The target is a glyoxalase superfamily enzyme from Salipiger marinus, possibly a 3-demethylubiquinone-9 3-methyltransferase, and the sequence may cover just one domain.

Target sequence: MTQPKAAVFLWFDSDAEEAARFYSATFPDSAITQIIRIPEGHPTAAPGSVQVVEMVLLGLPYVLLNTGRPMPPNDAYSLQVYTEGQAETDQLWDAILSNGGAPIMCGWCKDRWGYRWQITPRILMAALSHPDPAASARAQAAMMQMQKIDIAGIEAALAGAS

The starting binder has 82 residues: LEEFLEGLTDEERRVLRLIHEEEPSLAEDAAALMQGGYKEGIFSESDEEAIEDFLKSEDLEDATRAVGILHTAFYLDTKRNQ

Modelled complex:
Amino acid sequence: MTQPKAAVFLWFDSDAEEAARFYSATFPDSAITQIIRIPEGHPTAAPGSVQVVEMVLLGLPYVLLNTGRPMPPNDAYSLQVYTEGQAETDQLWDAILSNGGAPIMCGWCKDRWGYRWQITPRILMAALSHPDPAASARAQAAMMQMQKIDIAGIEAALAGAS
Amino acid sequence: LEEFLEGLTDEERRVLRLIHEEEPSLAEDAAALMQGGYKEGIFSESDEEAIEDFLKSEDLEDATRAVGILHTAFYLDTKRNQ
């Protein structure tokens, strides 16, 4: 089975290729698979310019479409990226922010195009699901004070440090 | 805008002129995509429903949505012809 059953569509003003190159350079298991260019006779866009970038993003099929008029993204839809430690968390977070993104909270940020990302260390997921409800509550309280996740801070909360 | 209104219905022209007063470039894009898609015969029933929804609403958000849907129609036509 090589044909996916679904793809995520993201709309862009005119810079879908720039976004795709940023995503493929930033996230693992991500690569551009096809660039589709405006054909002769298109009503609004110059022939030869990028119409769509098809890509794999974090192992998922994506279509990045230039519409000239993107609809603003919001918090209701986001991509959660599971990281394996603080170094990877820092690297992804800093890459998004330095490319025109902005922090939100609890490991959430938005990229230059407004799409939401959750940069989430696996240890945070485990902490929030901790079998001791007092420990998970402390982890959640610690997370609520963070923008980028600080794994040491989550570990301290689990241990009962305040 | 007027260069893209040829071949559109009177209702389409009326709504596009209203949108143009608030967002000229959005109205021009919508008009061009509608005219181009009608000329090339590429719109599906769902594309035509999106145009009808935009015409009924007369607001900028629905016009923006319609422009995006019509761009998708042109992408699919391009991909089919590859």

The site combines a largely hydrophobic strand surface, including target F9, W11, I36, V52, E54 and V63, with loops carrying H42 to T44 and T67 to M71. Binder helix 4 spans strands and loops, while helix 2 meets the loops. Structures are predicted and binding outcomes inferred from them, with nothing measured. Each candidate is compared with its parent, the leading design at that point.

## Candidate 1: positions 64 and 71

T64→V with H71→R ranks worse. In the parent, T64 rests against target R69, and H71 hydrogen-bonds to the backbone of target T67. Valine removes a hydroxyl and arginine adds length and charge, but no reliable complex emerges to show which matters.

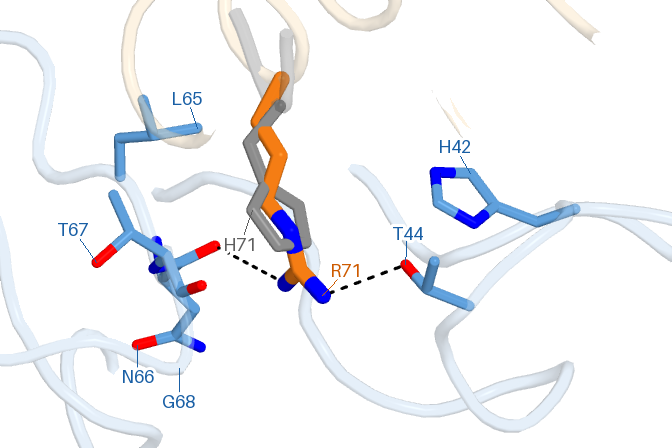
H71→R near target H42, T44 and T67, with the old side chain gray, the new one orange and target residues blue. Dashes in these pictures mark polar contacts in a single prediction; only those that persist from model to model count as bonds in the text.

## Candidate 2: position 66

A66→L ranks better and is carried forward. Neither side chain on this part of helix 4 makes a lasting target contact, so the interface offers no explanation. Leucine may improve the binder's internal packing.

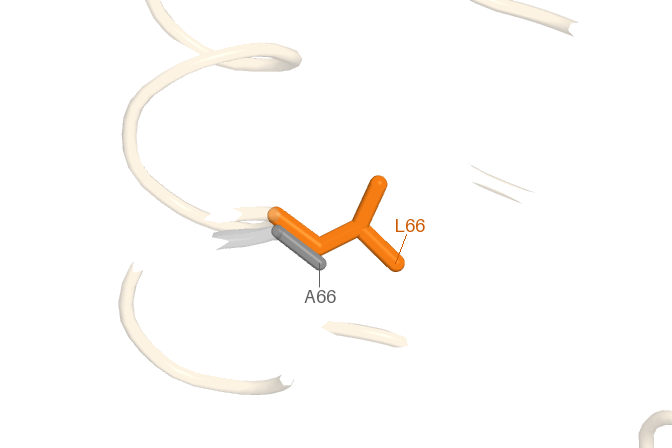
A66→L, with no target residue near enough to draw.

## Candidate 3: positions 67 and 75

V67→I with Y75→E ranks far worse, and the binder cannot be placed reliably. V67 only grazes target T67 and R69. Y75, however, nestles among target F9, I36, Q51, V52 and V63 and hydrogen-bonds to E54. Glutamate would bring negative charge to a greasy patch beside another acid, making it the likelier cause.

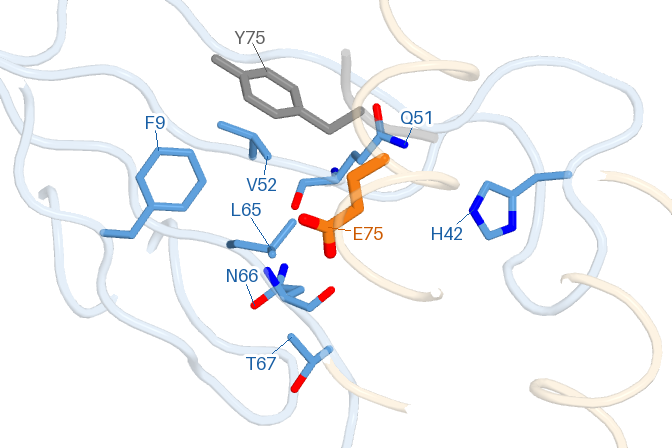
Y75→E overlaid on the parent's pose, near target F9, Q51 and V52.

## Candidate 4: positions 72, 74 and 79

Predicted binding is much weaker with T72→S, F74→H and K79→T, and the docking is uncertain. In the parent, T72 touches target F9, F74 lies against target H42 and P43, and K79 reaches over target I36 to a salt bridge with E54. Each replacement offers less nonpolar surface, and threonine cannot supply the charge. Their separate costs are unknown.

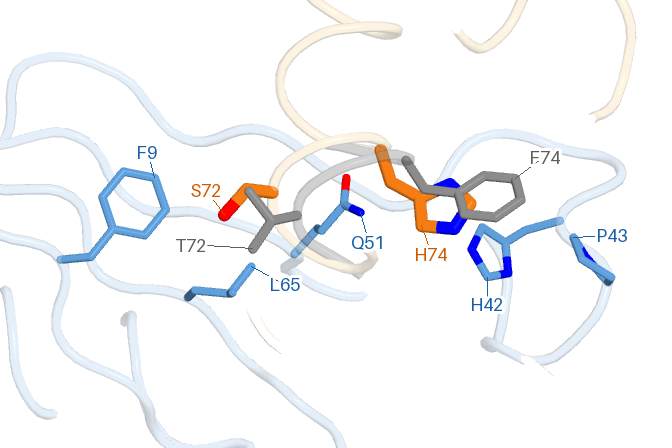
T72→S and F74→H near target F9, H42 and P43.

## Candidate 5: position 64

T64→N alone is computed to be unfavorable. Asparagine turns a packing contact with target R69 into a hydrogen bond. Meanwhile, binder S25 loses its backbone hydrogen bond to R69, and binder E61 and R65 leave target M71. In this setting, the new bond apparently fails to repay those losses.

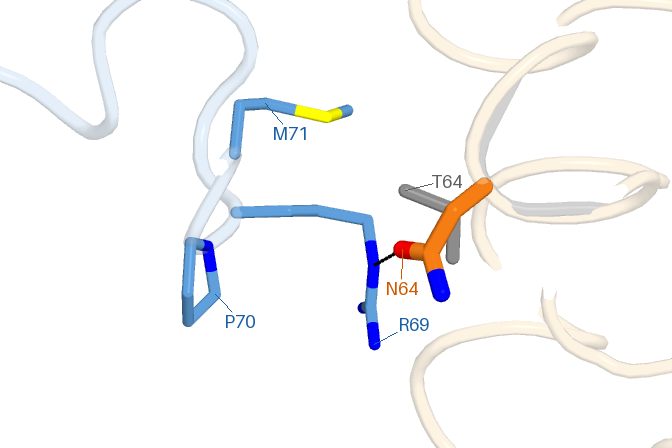
T64→N beside target R69, P70 and M71.

## Candidate 6: positions 65 and 71

R65→E with H71→R ranks worse. Position 65 gives up target M71 and only brushes W11, and binder E61 also loses M71. Arginine at 71 hydrogen-bonds to target T44 and still touches T67, but lacks histidine's contact with target L65 and its bond to the T67 backbone. Either mutation could be responsible.

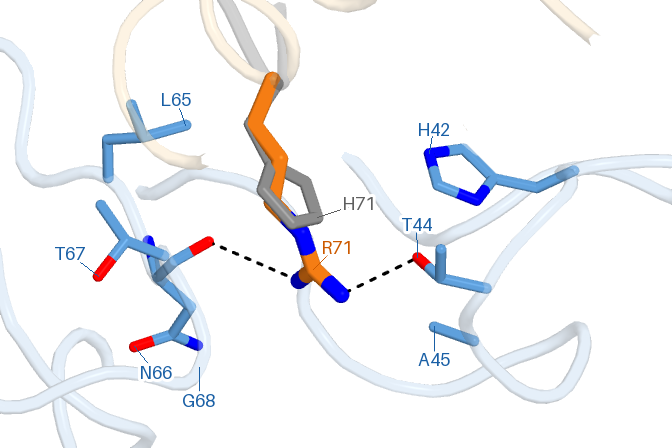
H71→R near target T44, L65 and T67.

## Candidate 7: positions 33, 65 and 79

Combining L33→A, R65→M and K79→R is computed to be strongly unfavorable, with no dependable binding geometry. The original side chains meet target T44, M71, and I36 and E54, respectively. Alanine shortens a helix 2 contact, methionine removes a charge, and arginine keeps one in a bulkier form. No single cause can be identified.

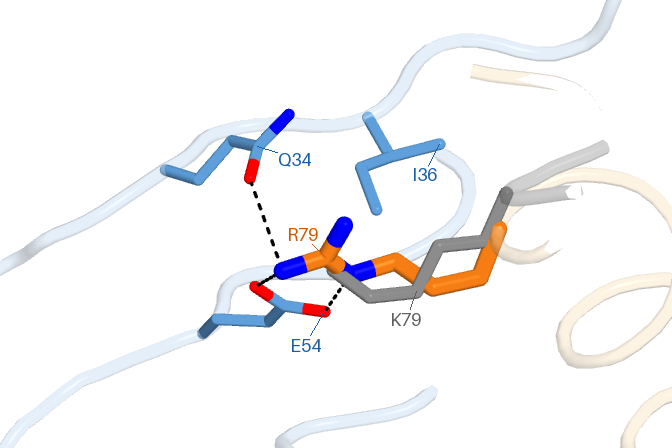
K79→R near target Q34, I36 and E54.

## Candidate 8: positions 23 and 74

E23→R with F74→L ranks far worse and leaves the complex unresolved. E23 sits in a binder loop without a persistent target contact, while F74 covers target H42 and P43. Leucine may fit those rings less well than a flat aromatic does, though the charge reversal could also matter.

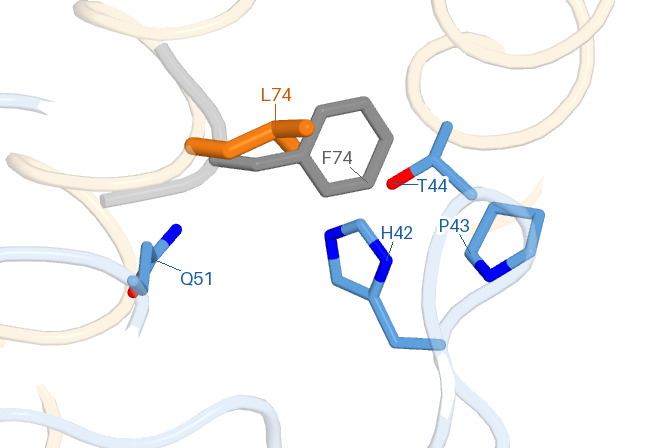
F74→L beside target H42 and P43.

## Candidate 9: positions 75 and 82

With Y75→D and Q82→R, predicted binding is far weaker and no trustworthy placement is found. Terminal Q82 hydrogen-bonds to target Q34 in the parent. The larger loss is probably at 75, where a short acid can neither cover the hydrophobic strands nor pair comfortably with target E54.

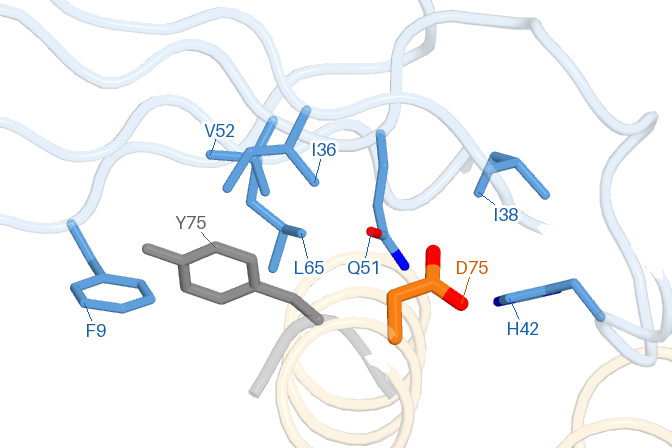
Y75→D overlaid on the parent's pose, near target F9, I36 and V52.

## Candidate 10: positions 23, 25 and 75

E23→Q, S25→Q and Y75→W together rank far worse, again without a credible complex. E23 has no regular target partner, but S25 hydrogen-bonds to target R69, and a longer side chain could disturb that. Tryptophan is aromatic yet bulkier than tyrosine and lacks its hydroxyl, so aromatic character alone may not suffice near target E54.

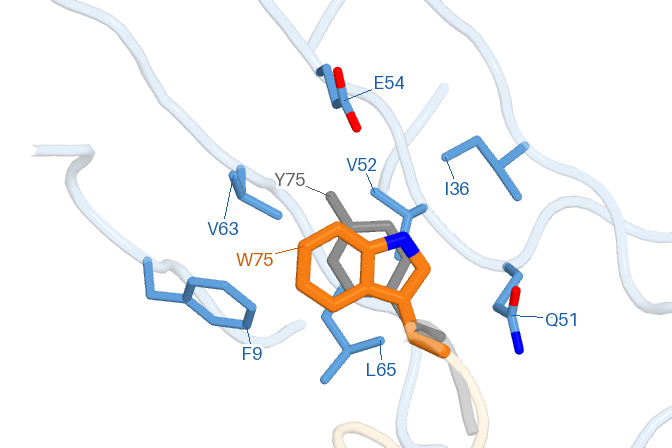
Y75→W among target F9, I36, V52, E54 and V63.

## Candidate 11: positions 64, 71 and 74

T64→N, H71→Q and F74→Y rank far better, and all are carried forward. N64 hydrogen-bonds to target R69 and the P70 backbone and touches M71. Q71 keeps histidine's bond to the target T67 backbone and adds bonds to H42 and T44, while no longer resting on L65. Y74 preserves the ring contact with target H42 and P43.

The gain comes despite losing the backbone bond from binder S25 to target R69 and the contacts of binder A32 with P43 and E61 with M71. Amides, which both donate and accept hydrogen bonds, plausibly suit these loops. Still, T64→N alone ranks worse on the same parent, so credit belongs to the combination.

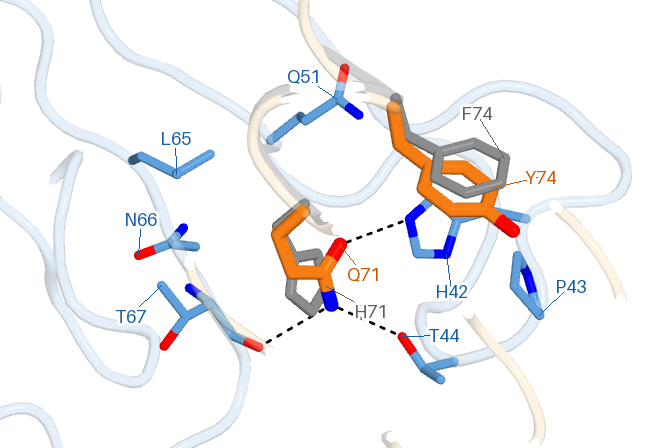
H71→Q and F74→Y near target H42, P43, T44 and T67.

## Candidate 12: positions 18 and 76

L18→K with L76→R is computed to be favorable, giving a new parent. Neither position, on helices 1 and 4, engages the target consistently before or after. Binder K79 takes over from Q82 in bonding to target Q34, and binder Y75 loses touch with target Q51. These shifts do not clearly explain the gain, which may reflect added positive charge on an acidic binder.

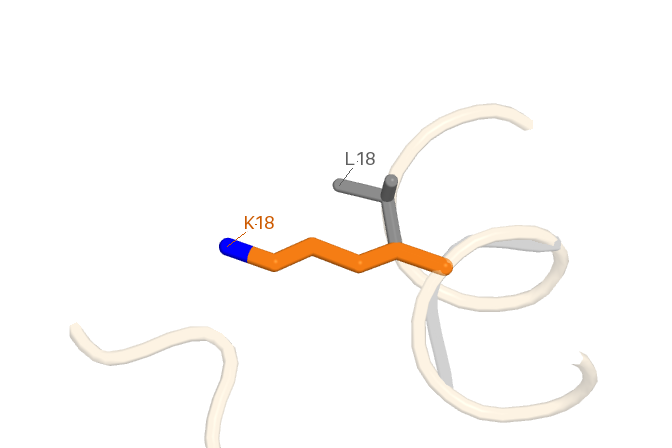
L18→K, with no target residue within drawing range.

## Candidate 13: position 26

L26→F alone ranks far worse. Both side chains lie against target R69, and binder Q82 even regains its bond to target Q34, so the contacts do not account for the drop. The larger, rigid ring may fit poorly where helix 2 meets the loop.

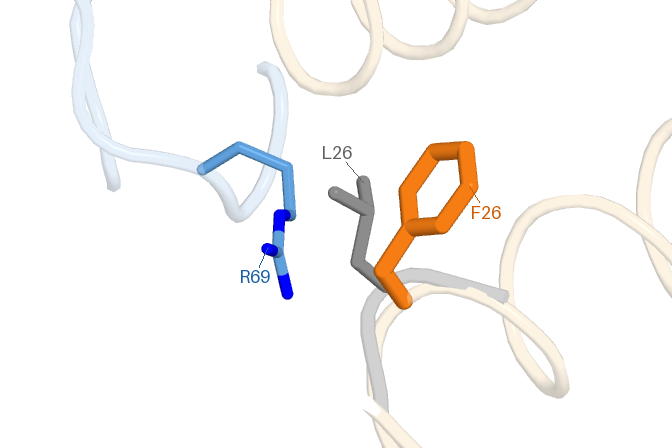
L26→F beside target R69.

## Candidate 14: positions 68 and 71

Predicted binding becomes much weaker with G68→I and Q71→L. Isoleucine presses against target W11, T67 and M71, which glycine only skims. Leucine retains contact with target T67 but none of glutamine's hydrogen bonds.

Binder N64 loses its bonds to target R69 and P70, and binder T72 leaves target F9. New contacts, including a salt bridge from binder E23 to target R69, do not compensate. Added bulk may displace helix 4, though neither mutation is isolated.

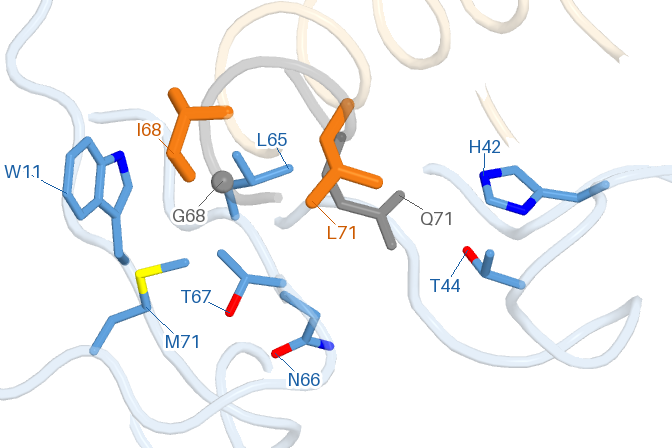
G68→I and Q71→L near target W11, H42, T44, T67 and M71.

## Candidate 15: positions 32, 65 and 67

The set A32→V, R65→K and V67→T is computed to be highly unfavorable. V32 sits more firmly against target P43 and T44, position 65 moves from target W11 to M71, and threonine keeps valine's contact with target R69. Despite some added contacts elsewhere, binder N64 loses its bond to R69, and Q71 its bonds to target T44 and the T67 backbone. This suggests a shifted fit against the loops, with no clear culprit.

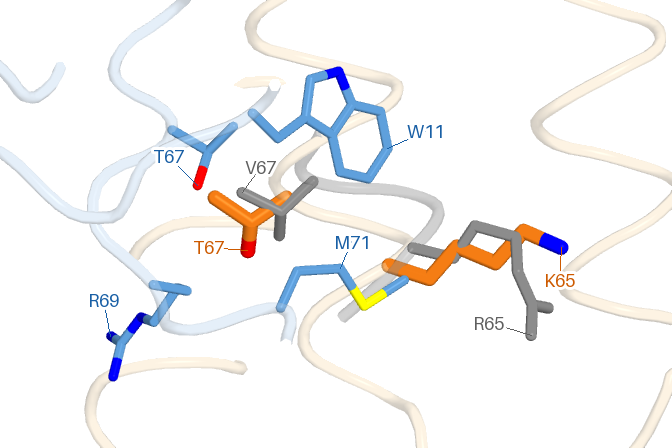
V67→T and R65→K near target W11, R69 and M71.

## Candidate 16: position 71

Q71→A ranks about the same, so the parent is retained. Alanine still touches target T67 but cannot make glutamine's bonds to H42, T44 and the T67 backbone. Those bonds appear to add little net benefit, perhaps because they replace bonds to water. Their loss alone is therefore unlikely to explain candidates 14 and 15.

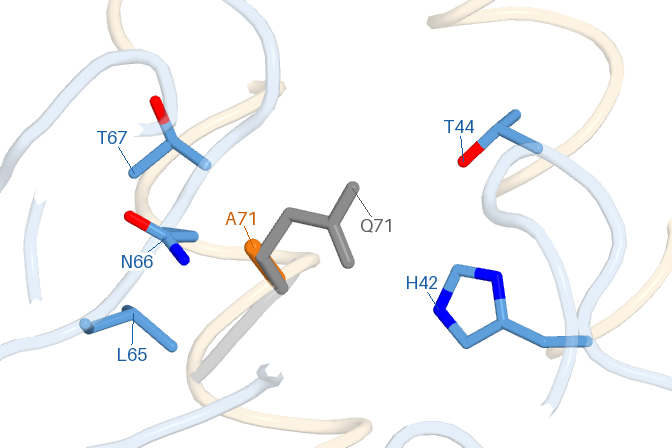
Q71→A near target H42, T44 and T67.

## Candidate 17: positions 65 and 75

R65→V with Y75→N ranks far worse, with no convincing docked structure. R65 leans on target W11 in the parent, and valine has much less reach. Asparagine is neutral but too small and polar to replace Y75 against target F9, I36, V52 and V63, suggesting that more than charge matters there.

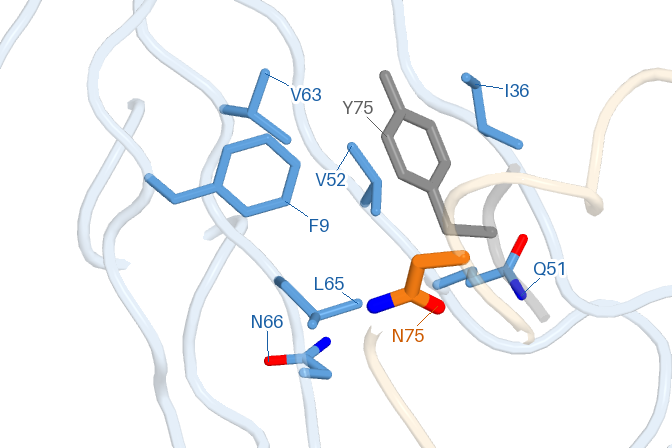
Y75→N overlaid on the parent's pose, near target F9, I36, V52 and V63.

## The resulting design

Candidate 12 is the best overall, ranking far better than the start with a confidently predicted interface. It carries L18→K, T64→N, A66→L, H71→Q, F74→Y and L76→R.

Final sequence: LEEFLEGLTDEERRVLRKIHEEEPSLAEDAAALMQGGYKEGIFSESDEEAIEDFLKSEDLEDANRLVGILQTAYYRDTKRNQ

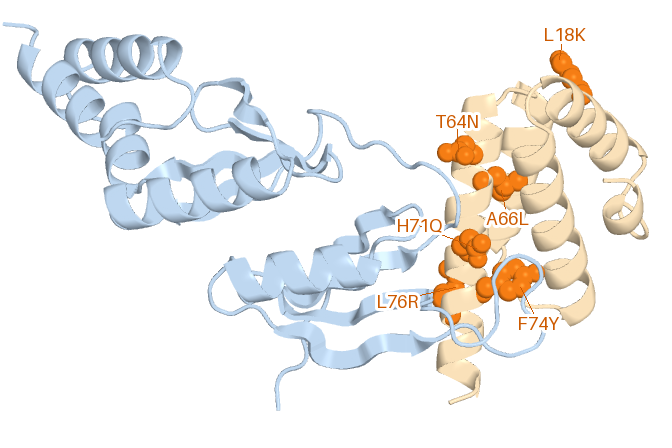
The final complex, with the target pale blue, the binder pale orange and side chains changed from the start as orange spheres.

## What the target wants

On the strands, the predictions favor binder Y75, with its ring against target F9, I36, V52 and V63 and its hydroxyl available to E54. Every candidate replacing it ranks far worse, although each carries other mutations. Around it, binder K79 supplies a positive partner for E54, T72 meets F9, T78 meets P39 and Q51, and R65 and I69 cover W11.

At the loops, the predictions favor an aromatic at binder position 74 against target H42 and P43, with binder L33 on T44. Target R69 is held by binder S25, L26, V67 and the acid D29, joined by N64, which is favorable only as tested with Q71 and Y74. Position 71 accepts glutamine or alanine about equally.

The predictions argue against phenylalanine at binder position 26 and, less directly, against bulk at 68, arginine or leucine at 71, and replacing Y75. They also reward changes away from the interface, namely L66 and the pair K18 and R76, while extra contacts alone do not ensure stronger predicted binding.